# Editing a minibinder against a Bacteroides RelE/ParE protein

The target is a Bacteroides plasmid stabilization system protein of the RelE/ParE family: MKIKTYPETTQELRKIAAFCKQQWSIEIAHRLIETYQRNKKRLSSNSYMAPIEPLLVNREYVYRGLLIHKYCKVIYRIDETAGIIYIVDVWDTRREPHEI

The starting design is a 94-residue minibinder: MSVSKEDIEYIKEVSEELKSGKISNDDGILELLIAIYLAADDEELYEETLNESFDAIKNYPDFDKIIDKLISISESEEYKEFLREIKEKLKKLQ

In silico complex, binder last:
């Protein structure tokens, strides 16, 4: 399946990476981004690998949450008809999730 | 998905902080490398990200050492290849 990433996801990833840099090191921030890209590639061939996100039930779309790091959860939805996975957000698991 | 104006403005802000010395060379180059890598699957954003980042980095002779350090700690061959490509592109601009 094809991956499309919302611009808000990229912005949030930079914020989480900036926090990792300040809290620990820039190397840890790069490792997080490396892990994100690897897991995004896995989604293209295994779109149902993550469970339905319990904090987003009863929404217009079915959202799934892939925990890629203890600090980072990728929120995505599957459009089977279009053959596209939309990465709609990433959550810092230490903070309250923002609205989608 | 469209190119985000906020992403380009972020890159421009980091680039200006690097040029003015408000942020260290190491930090500025590492932040720009994150921005480039995150932009990799959006061709329009990737091209704009490269242009802004390379303009900021090309005059700093230590970028090789910073990129080599990231290669040495990476566990992803795909990320290492990305970093090597960026390193080669930056060398051609010096």
């Amino acid at each position: 399946m094809k991956i499309k990433t919302y611009p808000e996801t990229t912005q949030e990833l930079r914020k989480i990476a900036a926090f990792c840099k300040q809290q620990w090191s820039i190397e840890i921030a790069h490792r997080l981004i490396e892990t994100y890209q690897r897991n995004k590639k896995r989604l293209s061939s295994n779109s149902y690998m993550a469970p339905i996100e319990p904090l987003l039930v009863n929404r217009e779309y079915v959202y799934r949450g892939l925990l890629i790091h203890k600090y980072c959860k990728v929120i995505y939805r599957i459009d089977e008809t279009a053959g596209i996975i939309y990465i709609v957000d990433v959550w810092d698991t230490r903070r309250e999730p923002h609205e989608i | 998905m469209s190119v985000s104006k906020e992403d380009i403005e972020y890159i421009k802000e980091v680039s200006e902080e690097l040029k003015s010395g408000k942020i260290s060379n190491d930090d500025g180059i590492l932040e720009l490398l994150i921005a480039i890598y995150l932009a990799a699957d959006d061709e329009e954003l990737y091209e704009e990200t490269l242009n802004e980042s390379f303009d900021a980095i090309k005059n700093y002779p230590d970028f090789d050492k910073i990129i080599d350090k990231l290669i040495s700690i990476s566990e992803s061959e795909e990320y290492k290849e990305f970093l090597r490509e960026i390193k080669e592109k930056l060398k051609k601009l010096q």

The target's site is helical. It offers nonpolar side chains, including Leu13, Ile26 and Ile33, among polar and charged ones such as Arg14, Lys21, His30 and Glu34. Every structure and outcome here is a computed view of the interface, not a laboratory result. Each step edits the best design so far, called the parent.

## Step 1

Binder Tyr10 rests against target Arg14, and binder Lys69 forms a salt bridge with target Glu27. Is the Y10Q, K69T version a better binder?

No, it is predicted to be poorer, and the parent stays. No reliable pose emerges, so the loss of either contact could be responsible.

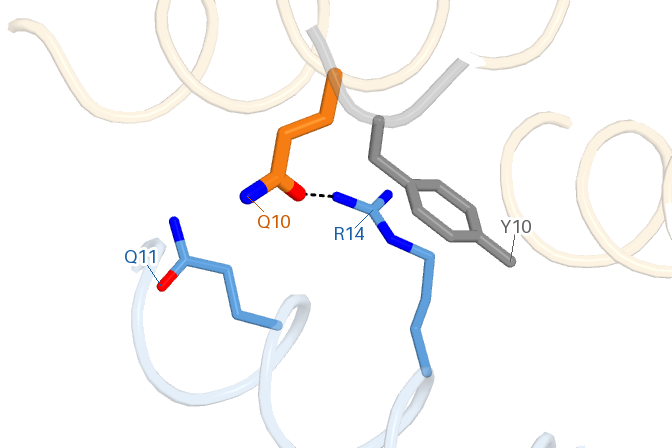
Y10Q near target Gln11 and Arg14, with the old side chain gray, the new one orange and target residues blue. Only one of the repeated predictions is pictured each time, with dashes for its possible hydrogen bonds; the text follows the consensus of the predictions, so the two can differ.

## Step 2

Binder Glu6 grazes target Gln11 and Arg14, while binder Tyr10 lies against that arginine. Would E6D with Y10F hold the target more firmly?

No, the predicted hold is about the same, and the parent stays. Asp6 hydrogen-bonds to target Gln11, but two backbone hydrogen bonds to target Glu34 disappear. Phe10 keeps the arginine contact, suggesting the tyrosine hydroxyl is dispensable.

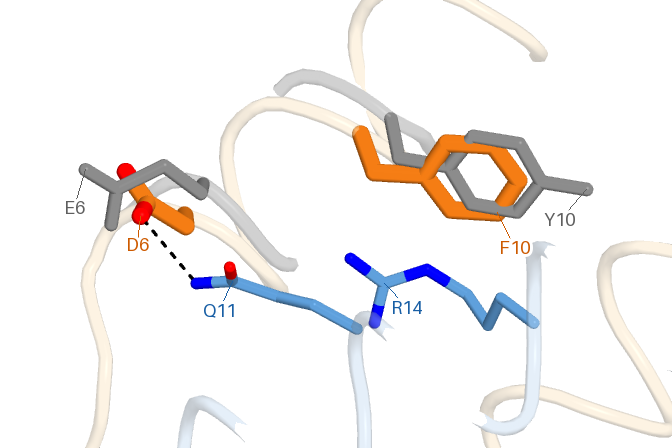
E6D and Y10F near target Gln11 and Arg14.

## Step 3

Would E6S and Y10Q, at those same positions facing target Gln11 and Arg14, improve the binder?

Probably not; predicted binding looks unchanged, and neither edit is kept. Gln10 meets target Gln11 and hydrogen-bonds to target Arg14, which loses its salt bridge with binder Asp7. Gains and losses may cancel.

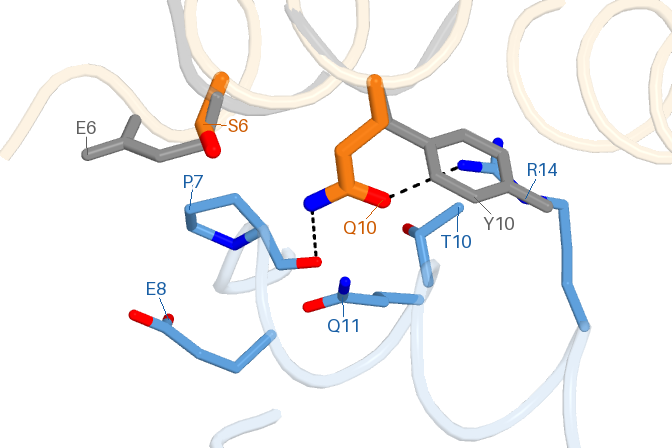
Y10Q and E6S near target Pro7, Gln11 and Arg14, with the old binder laid onto the new pose.

## Step 4

Binder Tyr10 contacts target Arg14, and binder Asp27 just reaches target Lys21. What is the effect of Y10F with D27N?

Negative, by prediction, so the parent stays. The pose is uncertain. Since Y10F is tolerated in step 2, suspicion falls on removing a negative charge near the target lysine.

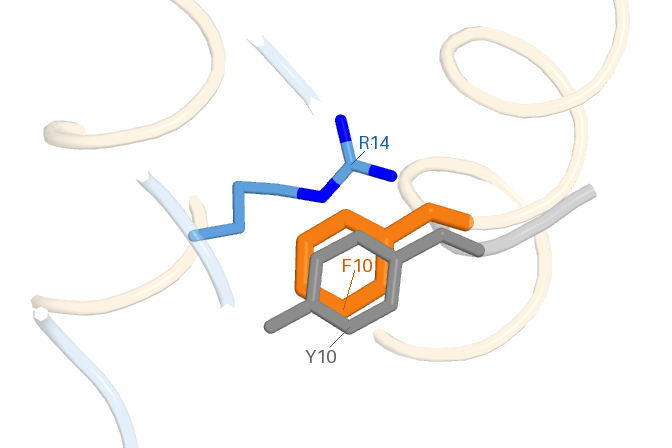
Y10F beside target Arg14.

## Step 5

Binder Tyr10 leans on target Arg14, and binder Glu31 pairs with target Lys21. Which way do Y10Q and E31Q shift affinity?

Neither way; predicted affinity is about level, and the parent stays. The salt bridge may be dispensable, though without a dependable pose the contacts cannot explain the result.

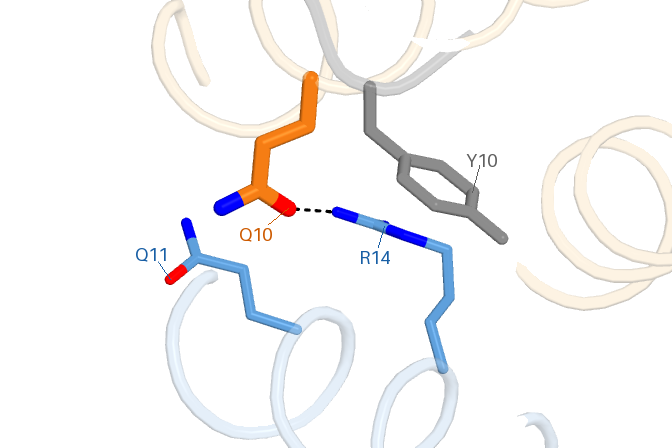
Y10Q near target Gln11 and Arg14.

## Step 6

Binder Leu30 touches target Ile26 and His30, and binder Leu70 also meets that histidine. How do L30F and L70M change affinity?

They are predicted to raise it, and this design becomes the parent. Phe30 sits against target Lys21, Ile26 and Ala29, while Met70 keeps the histidine contact. The larger ring plausibly covers this mostly nonpolar patch better, although neither edit is tested alone.

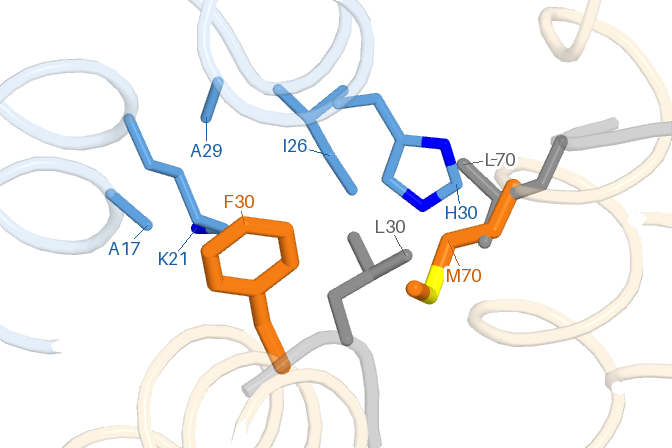
L30F and L70M among target Lys21, Ile26, Ala29 and His30.

## Step 7

Binder Glu6 now rests on target Gln11, while binder Asp26 has no steady partner. Is the E6L, D26Y version a better binder?

No, it is predicted to be far poorer and is dropped. It cannot be placed reliably. Both edits remove negative charge, which may matter at a site rich in arginine and lysine.

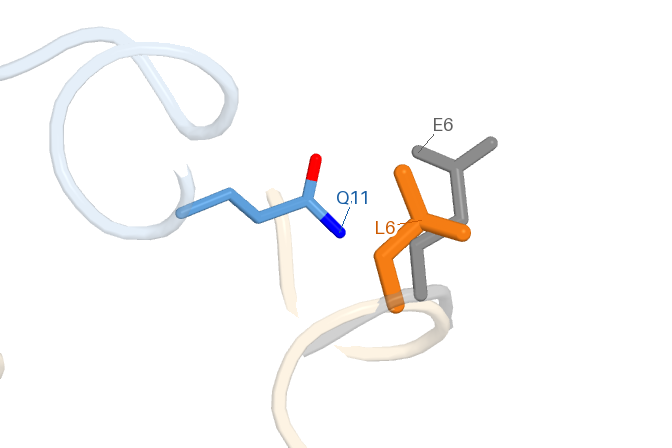
E6L beside target Gln11.

## Step 8

Binder Phe30 covers target Lys21, Ile26 and Ala29, and binder Lys69 brushes target Ile26 and Glu27. Would F30I with K69G hold more firmly?

No, the predicted hold is much weaker, and the parent stays. No clear pose forms. Isoleucine may cover less of the patch than the ring does, and glycine may destabilize the binder's fourth helix.

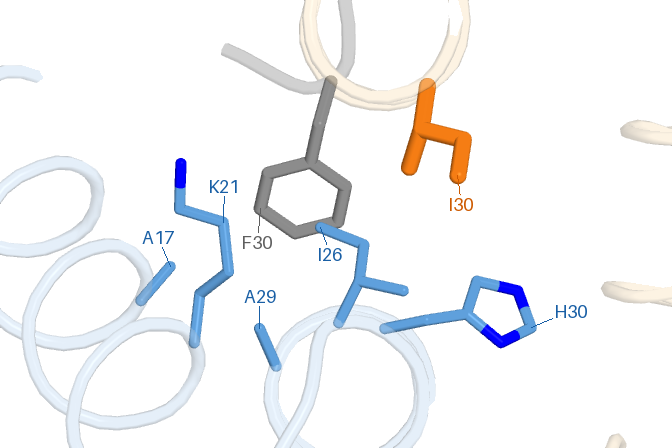
F30I among target Ala17, Lys21, Ile26 and Ala29.

## Step 9

Binder Tyr37 lies against target Ile33 and Gln37. Binder Tyr79 hydrogen-bonds to target His30 and touches target Glu34. Would Y37R with Y79S improve the binder?

Probably, yes; the predicted gain is large, and both edits enter the parent. Arg37 still touches target Gln37. Binder Ser79 and Ser76 now hydrogen-bond to target Glu34, and binder Ser74 switches to target His30. A small residue at 79 may let the neighboring loop settle, though Arg37 could also contribute.

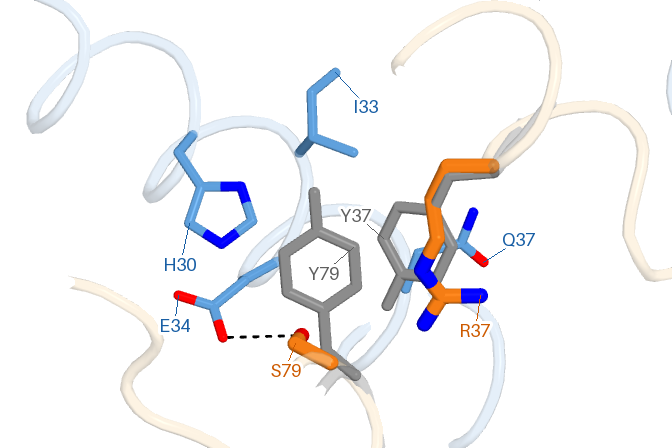
Y79S and Y37R near target His30, Ile33, Glu34 and Gln37.

## Step 10

Binder Tyr10 and, faintly, Ala35 touch target Arg14. Binder Phe30 covers its patch, now including target Ala17, and binder Glu75 pairs with target Arg31. What is the effect of Y10W, F30D, A35E and E75R?

Strongly negative in the prediction, so all are discarded. The pose is unresolved, but a charge on the nonpolar patch and an arginine facing target Arg31 are both plausible liabilities.

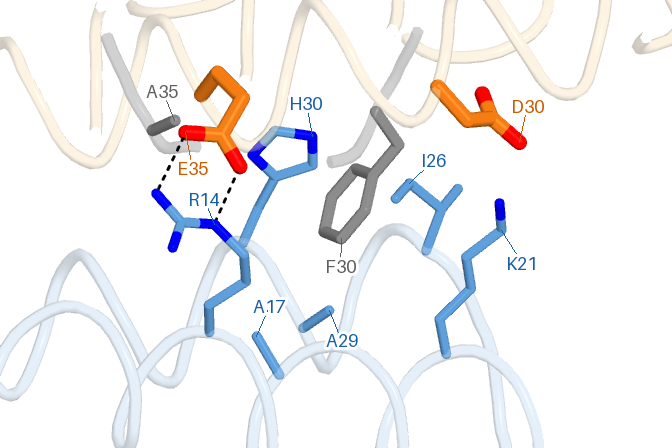
F30D and A35E near target Arg14, Ala17, Lys21 and Ile26.

## Step 11

Binder Val3 has no steady contact, while binder Ser79 hydrogen-bonds to target Glu34. Which way do V3L and S79Y shift affinity?

Sharply downward, as modelled, and the parent stays. Tyr79 hydrogen-bonds to target His30 instead, and binder Asp26 loses a salt bridge with target Lys21. Leu3 makes no lasting contact, so the returning tyrosine is the likelier cause.

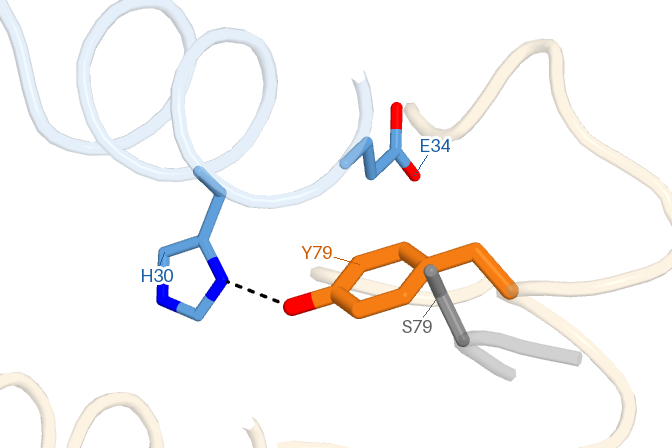
S79Y beside target His30 and Glu34.

## Step 12

Binder Lys5 has no regular target partner, and binder Ser79 bonds to target Glu34. How do K5E and S79Y change affinity?

They are predicted to lower it greatly, and neither is kept. Tyr79 rests on target His30, while Glu5 stays unengaged. Two similar losses with different companion edits point to position 79, and suggest that serine matters to the gain in step 9.

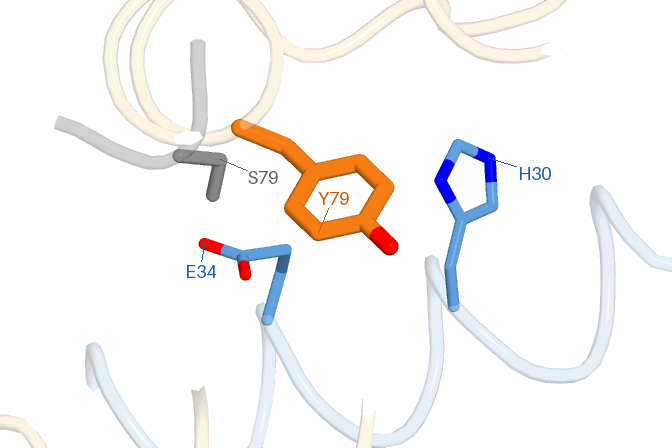
S79Y with target His30 and Glu34.

## Step 13

Binder Glu75 lies along target Arg31 in a salt bridge, and binder Ser79 bonds to target Glu34. Is the E75D, S79E version a better binder?

No, it is predicted to be poorer, and the parent stays. Asp75 keeps the bridge, but Glu79 sits against target Glu34, which loses its hydrogen bonds with binder Ser76. Added bulk, like-charge repulsion or the shorter reach of Asp75 may disturb the loop.

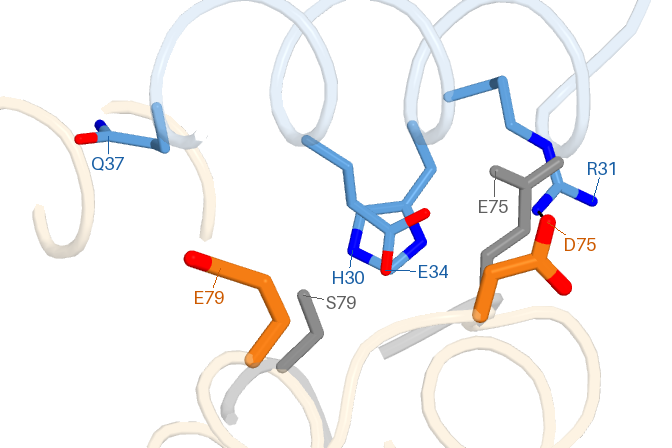
E75D and S79E near target Arg31, Glu34 and Gln37.

## Step 14

Binder Ser4 touches target Pro7, binder Ile8 has no steady contact, binder Phe30 covers its patch, and binder Ile34 meets target Ile33. Would S4N, I8K, F30L and I34M give a firmer hold?

No, the computed hold is far weaker, and the parent stays. Asn4 adds a hydrogen bond to target Gln11, but Leu30 reaches only target Ile26. Lost coverage of the patch is a likely cost.

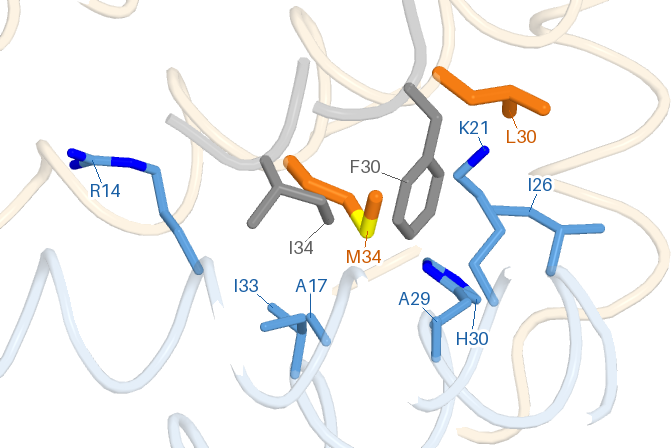
F30L and I34M among target Ala17, Lys21, Ile26, Ala29 and Ile33.

## Step 15

Binder Phe30 spans target Ala17, Lys21, Ile26 and Ala29, with binder Ile34 on target Ile33. Would F30L and I34M alone improve the binder?

Probably not; predicted binding is far worse, and the pair is dropped. Met34 keeps its contact and adds target Ile26, whereas Leu30 again leaves most of the patch. These two edits suffice for a large loss, and the missing ring is the stronger suspect.

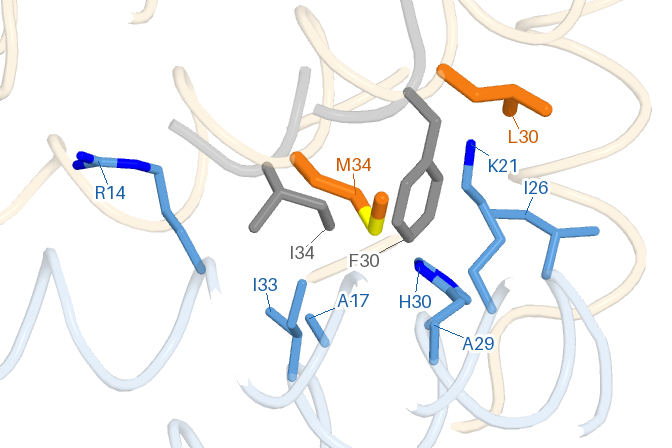
F30L and I34M near target Lys21, Ile26 and Ile33.

## Step 16

Binder Ala35 skims target Arg14, and binder Leu83 skims target His30. What is the effect of A35D with L83Y?

Negative, as computed, so the parent stays. Asp35 gains a salt bridge with target Arg14, and Tyr83 hydrogen-bonds to target His30. However, binder Ser74 loses its bond to that histidine, so a new contact may be displacing a more useful one.

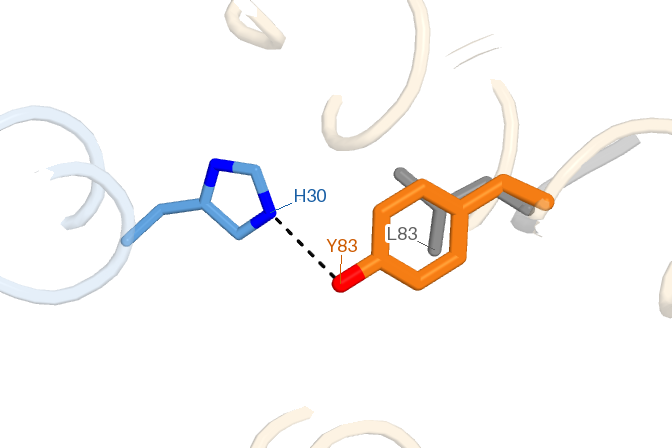
L83Y beside target His30.

## Step 17

Binder Leu38 nestles among target Thr10, Leu13 and Tyr36. Binder Glu6 grazes target Gln11, while binder Glu75 and Glu78 pair with target Arg31 and Lys41. Which way do E6D, L38F, E75D and E78K shift affinity?

Steeply downward, by prediction, and none is kept. There is no trustworthy pose to inspect. Phe38 may crowd its niche, and Lys78 may repel target Lys41.

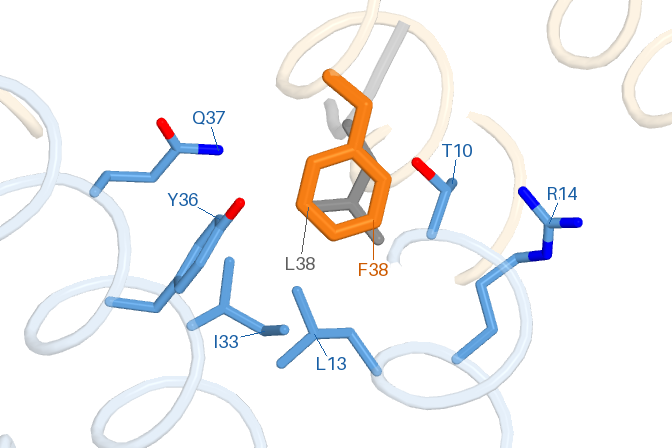
L38F among target Thr10, Leu13, Ile33 and Tyr36.

## Step 18

Binder Lys5 is unengaged, binder Asp7 pairs with target Arg14, and binder Glu31 touches target Ala18. Binder Ile73 contacts target Ile26, Glu27 and His30. How do K5E, D7N, E31R and I73M change affinity?

They are predicted to raise it, and all enter the parent. Met73 adds a backbone hydrogen bond to target Arg31, binder Glu6 takes over the bridge to target Arg14, and binder Ile34 reaches target Ala17. Binder Arg31 still touches target Ala18. The overall fit may improve, but no single edit can be credited.

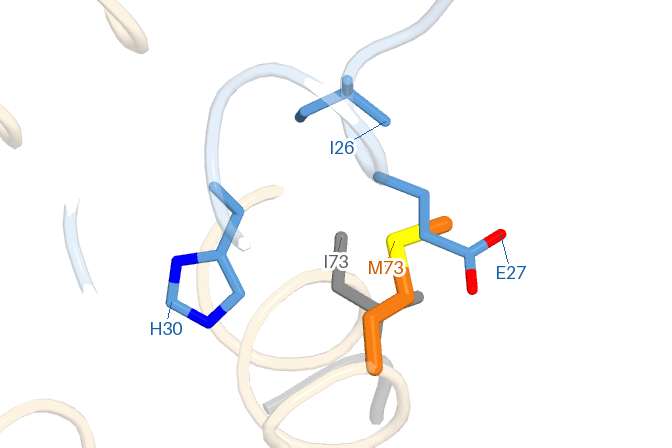
I73M near target Ile26, Glu27 and His30.

## Step 19

Binder Met70 and Met73 both rest on target Ile26, binder Ser79 bonds to target Glu34, and binder Leu83 brushes target His30. Is the M70W, M73N, S79R, L83N version a better binder?

No, it is predicted to be poorer, and the parent stays. Arg79 forms salt bridges with target Glu27 and Glu34, but Asn73 loses steady contact and Trp70 leaves target His30. The lost packing may outweigh the new charge pairs.

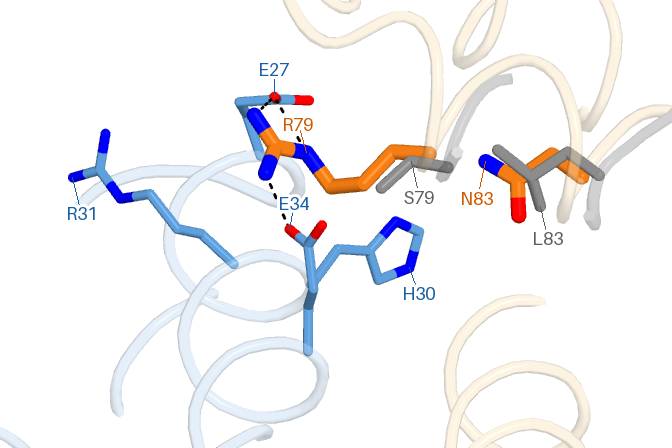
S79R and L83N near target Glu27, His30, Arg31 and Glu34, with the old binder laid onto the new pose.

## What this target wants

The best design comes from step 18 and is predicted to bind far better than the start, with a confidently modelled interface. It carries K5E, D7N, L30F, E31R, Y37R, L70M, I73M and Y79S.

Its sequence is: MSVSEENIEYIKEVSEELKSGKISNDDGIFRLLIAIRLAADDEELYEETLNESFDAIKNYPDFDKIIDKMISMSESEESKEFLREIKEKLKKLQ

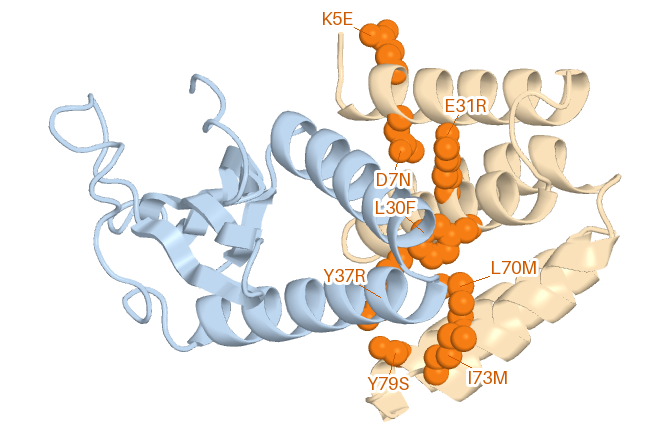
The final complex, with the target pale blue, the binder pale orange and side chains that differ from the start as orange spheres.

The predictions most clearly favor two binder residues: phenylalanine at 30, spread over target Ala17, Lys21, Ile26 and Ala29, and a small, hydrogen-bonding serine at 79, facing target Glu34. The binder's nearby loop adds hydrogen bonds from Ser74 and Ser76 to target His30 and Glu34. Binder Ile34, Leu38, Met70 and Met73 supply nonpolar packing, though their separate contributions are untested.

Around this core, the favored design sets acids against the target's bases. Binder Glu6 meets target Arg14, binder Asp26 and Asp27 meet target Lys21, and binder Asp41, Glu75 and Glu78 meet target Lys40, Arg31 and Lys41, respectively.

The predictions argue against smaller or charged residues at binder position 30 and bulky ones at 79. More tentatively, they disfavor enlarging binder Leu38, removing the acids at 26 and 27, or reversing the charges at 75 and 78. They favor preserving the packing and the loop's hydrogen bonds over adding a salt bridge at their expense.